# Side-chain swaps in a minibinder against a putative pre-16S rRNA nuclease

The target was a putative pre-16S rRNA nuclease from Pseudomonadota, or possibly one domain of it.

Target sequence: MTQPEPSSTLLGFDFGEKRIGIAVGETLTGIAHPLMGLDSEANDRRFALIEKLVLDWKPQAFVVGRPRHADGGEHPIAKLAEKFGRRLAGRFNLPVTFVDETLSSAEAEAQMREQHARIRAKQDVDALAAAVILQSYLDDPNAHERLAT

The binder was a helical minibinder of 94 residues.

Starting sequence: GPTREELEGAFDFLDRLARRLISGRIPIGDAIVDEFQRALRRLIEAVEQYAGPAFTRDFMRRHREIARIPDVREKFFRFAALLFELYRRFREHQ

Structure prediction before any mutation:
């Protein structure tokens, strides 16, 4: 009886200790679009930039990539990605879903070569990786782990 | 079918994306325009479910005509204009 509560607009994140990729997407139209990469390790600077994106795009939910080893084993960064998701939920009071991933820059670069745009900066690659993560969510929203509230 | 609130969210999203692409310094490439074209078609279809085929008939025809434009940049600006008009008409719909 209860249907999933789709958010109309989402921000998606490819989390890393030094760099975070960000994408934006929308559930009705099914589009995921890369936005930017962030190079800062300082949490205050990261969340200030994310706050600007939240004000601009008014997302109703967040999607966070959670890295896994190729064999499905736990990746060292996974706990940090989960902590990042909890901080997003706490700061913005919005739901968060984790997408398990075996991400690599090579996969993002391969997809980039299939598109007509030329991407040269590390931040463009990070943003594309975030769009791939967000597209995985949009393709099957119920296949992923929602952050418990 | 989609609720009015869901449609307003999708309109607002595509409106913001279009404005970003129009004002951006990056060239508008084939892949972005193809994706925008498909997203706009899905939005027109969703509006049709909500408001009926009489509301969307001209928009769907114009979408098909724009899709045949060979120049990528002209095609994008024509799709953006179509979106802006559809959104304006949708806001007036009761």
């Amino acid at each position: 009886m209860t249907q999933p509560e789709p958010s109309s607009t989402l921000l998606g994140f490819d989390f890393g200790e030094k760099r975070i990729g960000i994408a934006v997407g929308e559930t009705l139209t099914g589009i995921a679009h890369p936005l930017m990469g962030l190079d800062s390790e300082a949490n205050d600077r990261r969340f200030a930039l994310i706050e600007k994106l939240v004000l601009d795009w008014k997302p109703q939910a967040f999607v966070v990539g959670r890295p896994r080893h190729a064999d499905g084993g736990e990746h060292p960064i996974a706990k940090l990605a989960e902590k990042f998701g909890r901080r997003l939920a706490g700061r913005f009071n919005l739901p968060v879903t984790f997408v398990d991933e075996t991400l690599s820059s090579a996969e993002a670069e391969a997809q980039m070569r299939e598109q007509h745009a030329r991407i040269r900066a590390k931040q463009d690659v990070d943003a594309l990786a975030a769009a791939v993560i967000l597209q995985s969510y949009l393709d099957d929203p119920n296949a992923h782990e929602r952050l418990a509230t | 079918g989609p609720t009015r609130e869901e449609l307003e969210g999708a309109f607002d999203f595509l409106d913001r994306l279009a404005r970003r692409l129009i004002s951006g310094r990056i060239p508008i490439g084939d892949a972005i325009v193809d994706e925008f074209q498909r997203a706009l078609r899905r939005l027109i279809e969703a509006v049709e479910q909500y408001a009926g085929p009489a509301f969307t008939r001209d928009f769907m025809r114009r979408h098909r005509e724009i899709a045949r434009i060979p120049d990528v940049r002209e095609k994008f600006f024509r799709f953006a204009a179509l979106l802006f008009e559809l959104y304006r008409r949708f806001r007036e719909h009761q």

The site on the target spanned strand residues T9, V24 to E26 and H33 to L35, a loop from L28 to A32, and helix residues D56 and W57. The binder faced it with its first two helices, and each mutant made one swap in the best design so far. All structures and outcomes here were computed, with each predicted complex judged at its interface, and none was measured.

## 1. D30→I

The D30→I form of the binder was predicted to grip the target less tightly. The aspartate, in helix 2, had no steady target contact, and the mutant could not be placed reliably, so the contacts left the loss unexplained.

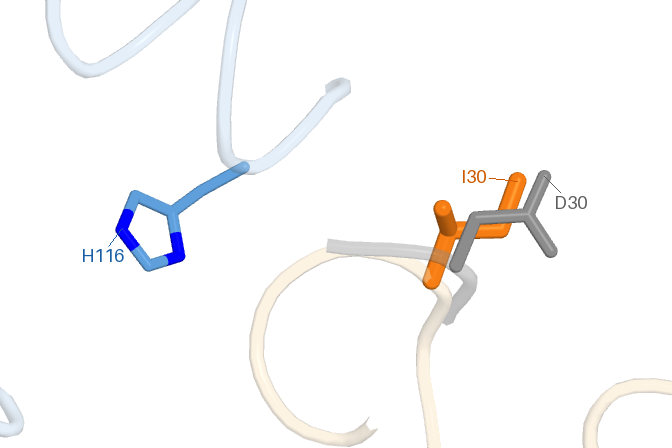
D30→I near target H116, with the old side chain in gray, the new one in orange and target residues in blue. In every panel, a dashed line is a polar contact in that particular model; some don't hold up in repeat predictions, and the text doesn't count them.

## 2. P2→S

Our model estimated that P2→S left binding about the same. The proline, in a loop at the binder's start, had no lasting target contact, and serine only grazed target L28. The swap was not kept.

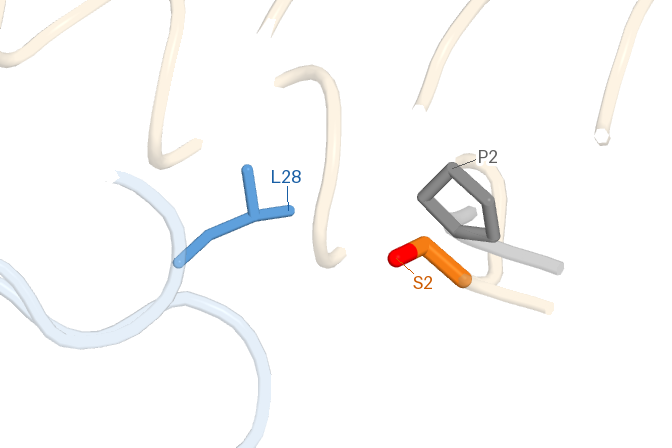
P2→S beside target L28.

## 3. L17→A

What L17→A did to predicted binding was reduce it sharply. The leucine, in helix 1, had rested against target H33, and with alanine no dependable pose emerged. A lone methyl group was probably too short to cover that surface.

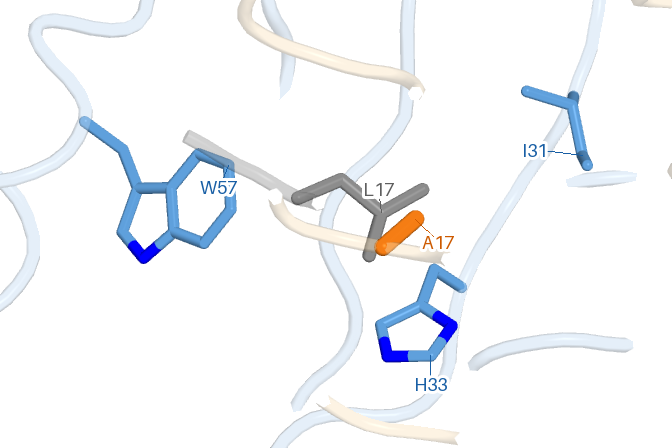
L17→A with target I31, H33 and W57.

## 4. R42→L

Introduced into the best design so far, R42→L produced a large loss in modelled binding. From helix 2, the arginine had lain against target T29 and hydrogen-bonded to its backbone. The mutant's placement was uncertain, but a leucine side chain cannot donate that bond, which may have anchored the helix to the target loop.

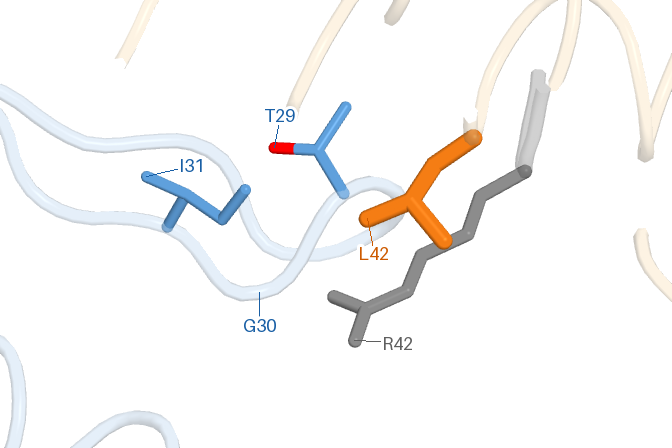
R42→L with target T29, G30 and I31.

## 5. R25→E

With R25→E in place, binding was expected to increase. The arginine, in a binder loop, had no regular partner on the target, while the glutamate lay near target D56. Like charges normally repel, so this contact did not explain the gain. The swap was carried forward.

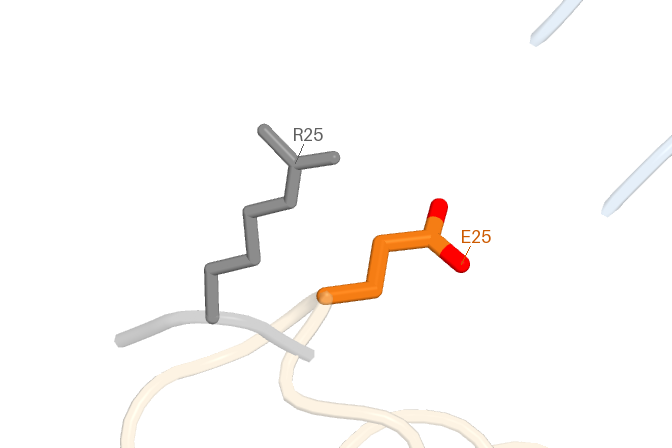
R25→E, with the old binder laid onto the new pose and no target residue close enough to draw.

## 6. G9→H

The G9→H mutant was predicted to hold the target less tightly. The glycine, in helix 1, had only brushed target S7, and histidine made similarly faint contact with target S7 and Q60. The ring seemingly added bulk without useful packing, and glycine stayed.

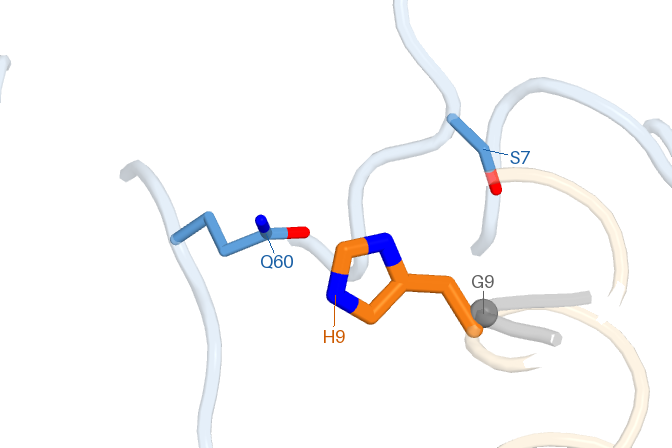
G9→H with target S7 and Q60.

## 7. E35→A

Our model estimated that E35→A diminished binding. The glutamate, in helix 2, had packed against target I31 and hydrogen-bonded to target H33. Alanine kept the packing but lacked a polar group for the bond, a plausible cause of the loss. Binder L14 also lost contact with target T29.

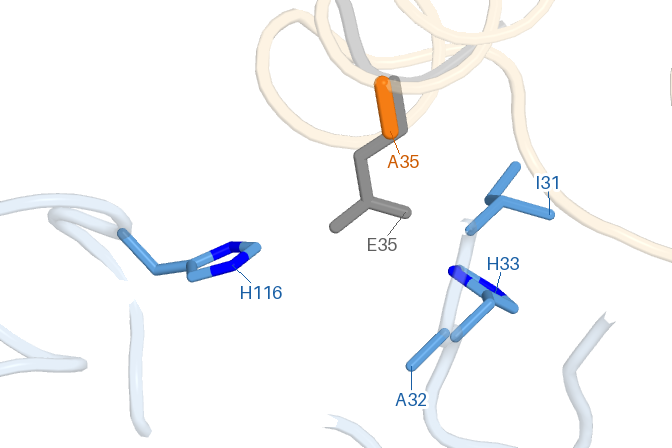
E35→A with target I31, A32, H33 and H116.

## 8. A10→M

The computed effect of A10→M was to reduce binding. The alanine, in helix 1, had touched target L28 and made a backbone hydrogen bond to target S7. Methionine reached target L28 and T29 but lacked that bond. Although binder E6 gained target L28, binder F13 lost target V24 and binder E35 lost target I31, suggesting that the longer side chain disturbed the wider fit.

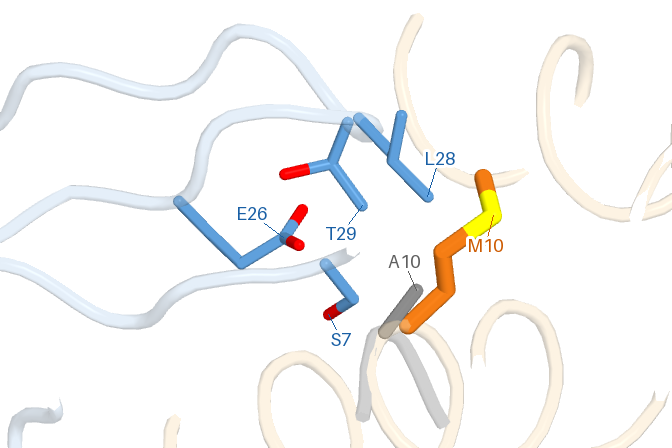
A10→M with target S7, E26, L28 and T29.

## 9. L17→I

Made in the best design so far, L17→I produced a predicted loss in binding. The leucine by now lay against target W57, whereas isoleucine met target H33. Binder R16 gained a salt bridge to target D56 but left target K58, and binder F13 and R20 lost target T9 and W57, respectively. Branching nearer the backbone may have suited this helix position less well, despite the unchanged size.

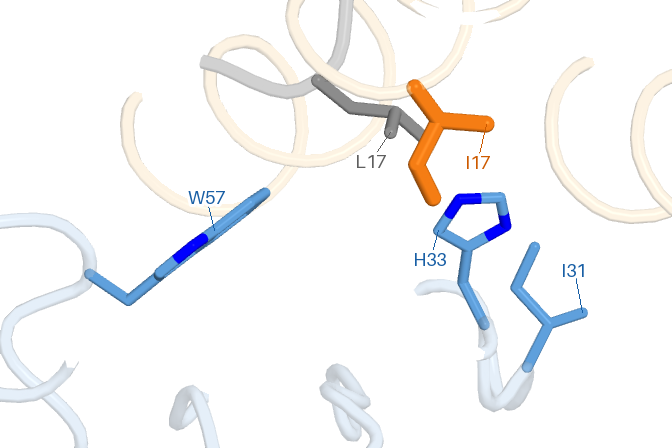
L17→I with target I31, H33 and W57.

## 10. E6→I

Once E6→I was introduced, binding was expected to stay level. This helix 1 position kept its packing and backbone hydrogen bond with target S7 while trading target P6 for L28, and binder E35 lost target I31. The changes may have balanced out, and the swap was set aside.

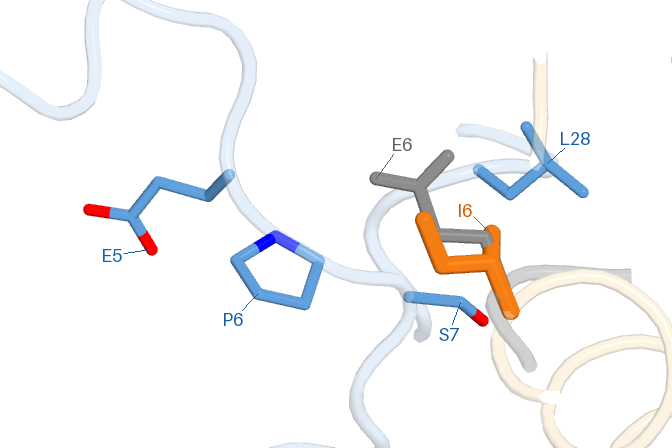
E6→I with target E5, P6, S7 and L28.

## 11. R16→W

The R16→W form was predicted to grip the target far less tightly. The arginine, in helix 1, had lain along target W57 and K58. Tryptophan reached target V24, H33, L35 and W57, and new contacts appeared elsewhere. However, binder F13 lost target T9, and binder F13 and L17 both lost target W57. The large ring probably displaced packing worth more than it added.

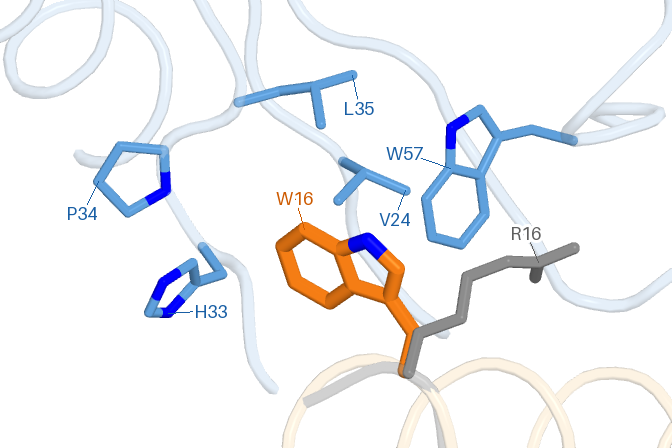
R16→W with target V24, H33, P34, L35 and W57, the old binder laid onto the new pose.

## 12. R16→E

By our model's estimate, R16→E weakened binding. Glutamate still met target W57 but lacked arginine's contact with target K58, while binder A31 gained target Q115. A shorter reach, or a negative charge in the vicinity of target D56, may have been the cost.

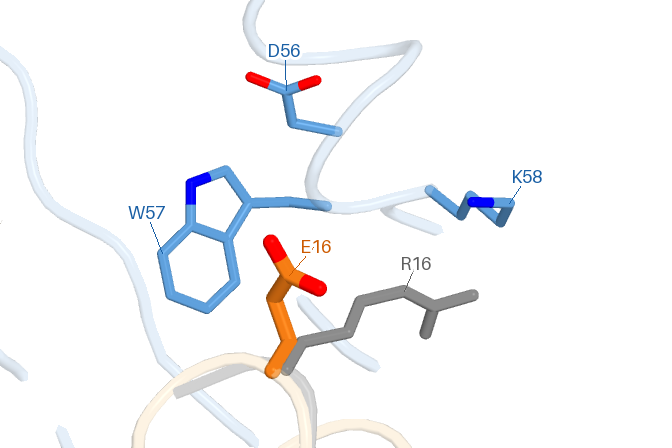
R16→E with target D56, W57 and K58.

## 13. R20→P

What R20→P did to modelled binding was reduce it. The arginine, in helix 1, had packed against target D56 and W57 and hydrogen-bonded to the backbone of the former. Proline made no steady target contact, and other contacts were reshuffled, with binder L17 moving from target W57 to H33. Both the missing bond and proline's tendency to distort helices could have contributed.

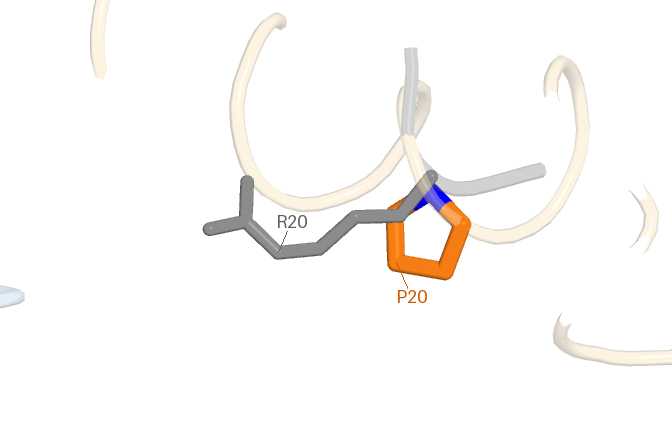
R20→P, with the old binder laid onto the new pose and no target residue near enough to show.

## 14. G9→A

Introduced into the best design so far, G9→A produced a large loss in predicted binding. Alanine, like glycine, only skimmed target S7, while binder A31 gained target Q115 and binder E35 lost target I31. This position may have had little room for any side chain, but the contacts did not explain why alanine fared worse than histidine.

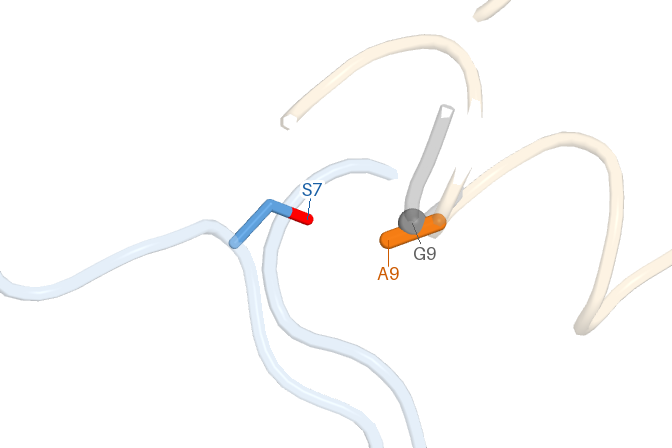
G9→A beside target S7.

## 15. F13→S

With F13→S, binding was expected to fall steeply. From helix 1, the phenylalanine had covered target T9, V24, G25, E26, I31 and W57. The serine mutant had no trustworthy pose, probably because a small polar group could not replace an aromatic ring across this broad, partly hydrophobic patch.

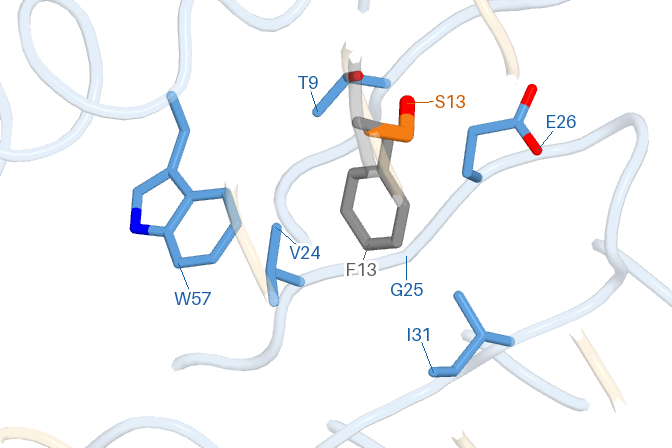
F13→S with target T9, V24, G25, E26, I31 and W57, the mutant laid onto the earlier design's pose.

## 16. L14→H

The L14→H form was predicted to grip the target far more tightly. The leucine, in helix 1, had simply rested on target T29, whereas histidine packed against and hydrogen-bonded to target E26 and T29. The pose also shifted: binder F13 and L17 gained target H33 and binder I26 gained target L35, while binder F13 left target I31 and binder R16 left target K58.

A polar ring plausibly suited these polar neighbours better than leucine did, though the new pose may have contributed too. The swap was carried forward alongside R25→E.

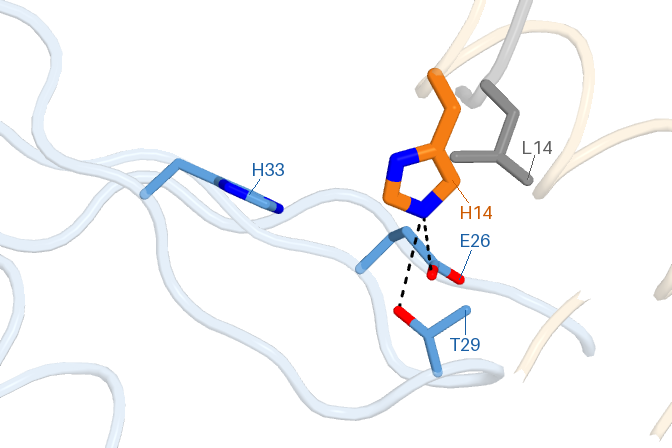
L14→H with target E26, T29 and H33.

## 17. A46→T

Our model estimated that A46→T diminished binding. The alanine, in helix 2, had scarcely reached target L28, and threonine packed against it. The added contact did not explain the loss, although threonine's lower preference for helices might. Alanine stayed.

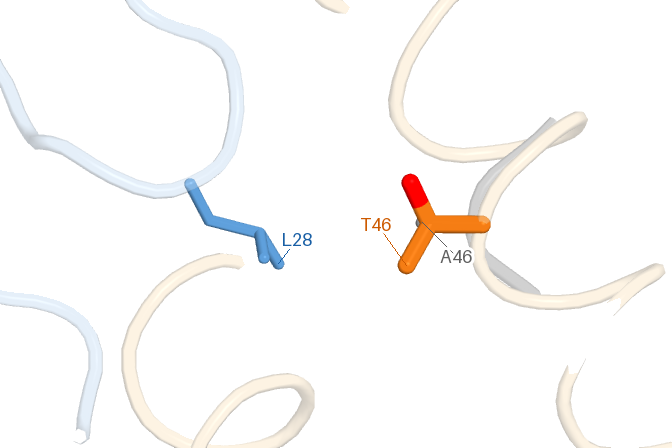
A46→T beside target L28.

## 18. E35→S

The predicted effect of E35→S was to improve binding. In the shifted pose, the glutamate had packed against target I31 and H33 without its earlier hydrogen bond. Serine both touched target H33 and bonded to it, which suggested why a small hydroxyl helped where alanine had not. The gain came even though binder H14 lost its hydrogen bonds to target E26 and T29, and binder I32 lost target H33. The swap was kept.

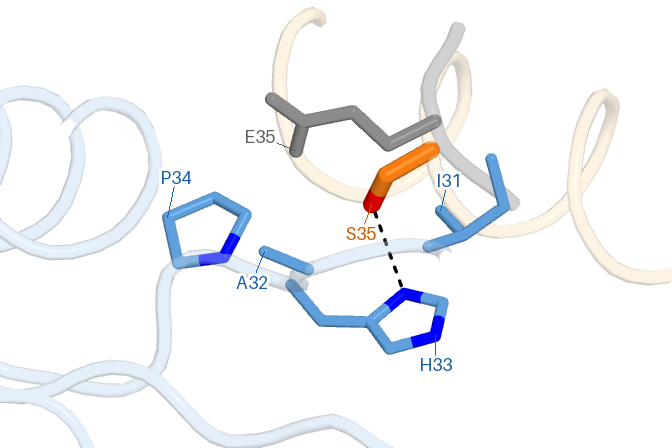
E35→S with target I31, A32, H33 and P34.

## The final design and what the target wanted

The best design overall carried L14→H/R25→E/E35→S. It ranked far above the start in predicted binding, and its interface was modelled with confidence.

Final sequence: GPTREELEGAFDFHDRLARRLISGEIPIGDAIVDSFQRALRRLIEAVEQYAGPAFTRDFMRRHREIARIPDVREKFFRFAALLFELYRRFREHQ

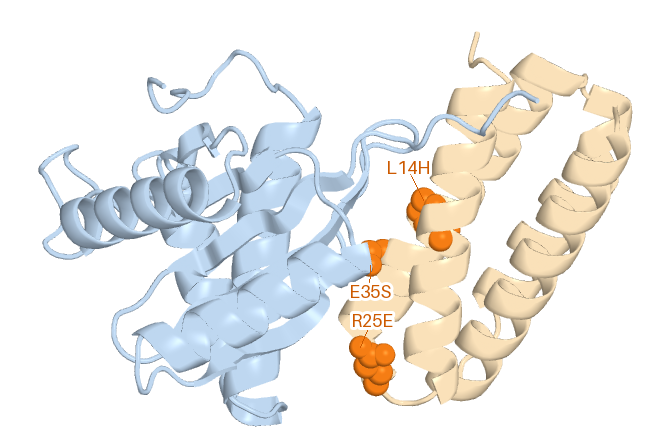
The whole final complex, with the target in pale blue, the binder in pale orange and the side chains of L14→H/R25→E/E35→S as orange spheres.

In binder helix 1, the predictions favored an aromatic F13 over the target's strands and W57, with leucine at 17 against target H33 and W57. They preferred histidine at 14 beside target E26 and T29, where its packing outlasted its hydrogen bonds. Arginines at binder 16 and 20 suited the target helix around D56 and W57.

In binder helix 2, they favored a small hydrogen-bonding side chain at 35 for target H33 and arginine at 42 for the backbone of target T29. Aspartate was preferred to isoleucine at binder 30, and in the final complex it formed a salt bridge with target R120. Glutamate was favored at binder loop position 25, for no reason the contacts revealed.

The predictions disfavored shrinking binder F13 or L17, moving the branch point at 17, and adding bulk at binder G9, A10 or A46. They also argued against tryptophan or glutamate at 16, proline at 20, and nonpolar replacements at 35 and 42. Extra contacts alone were a poor guide to predicted binding, particularly when they came at the expense of the packing around binder F13.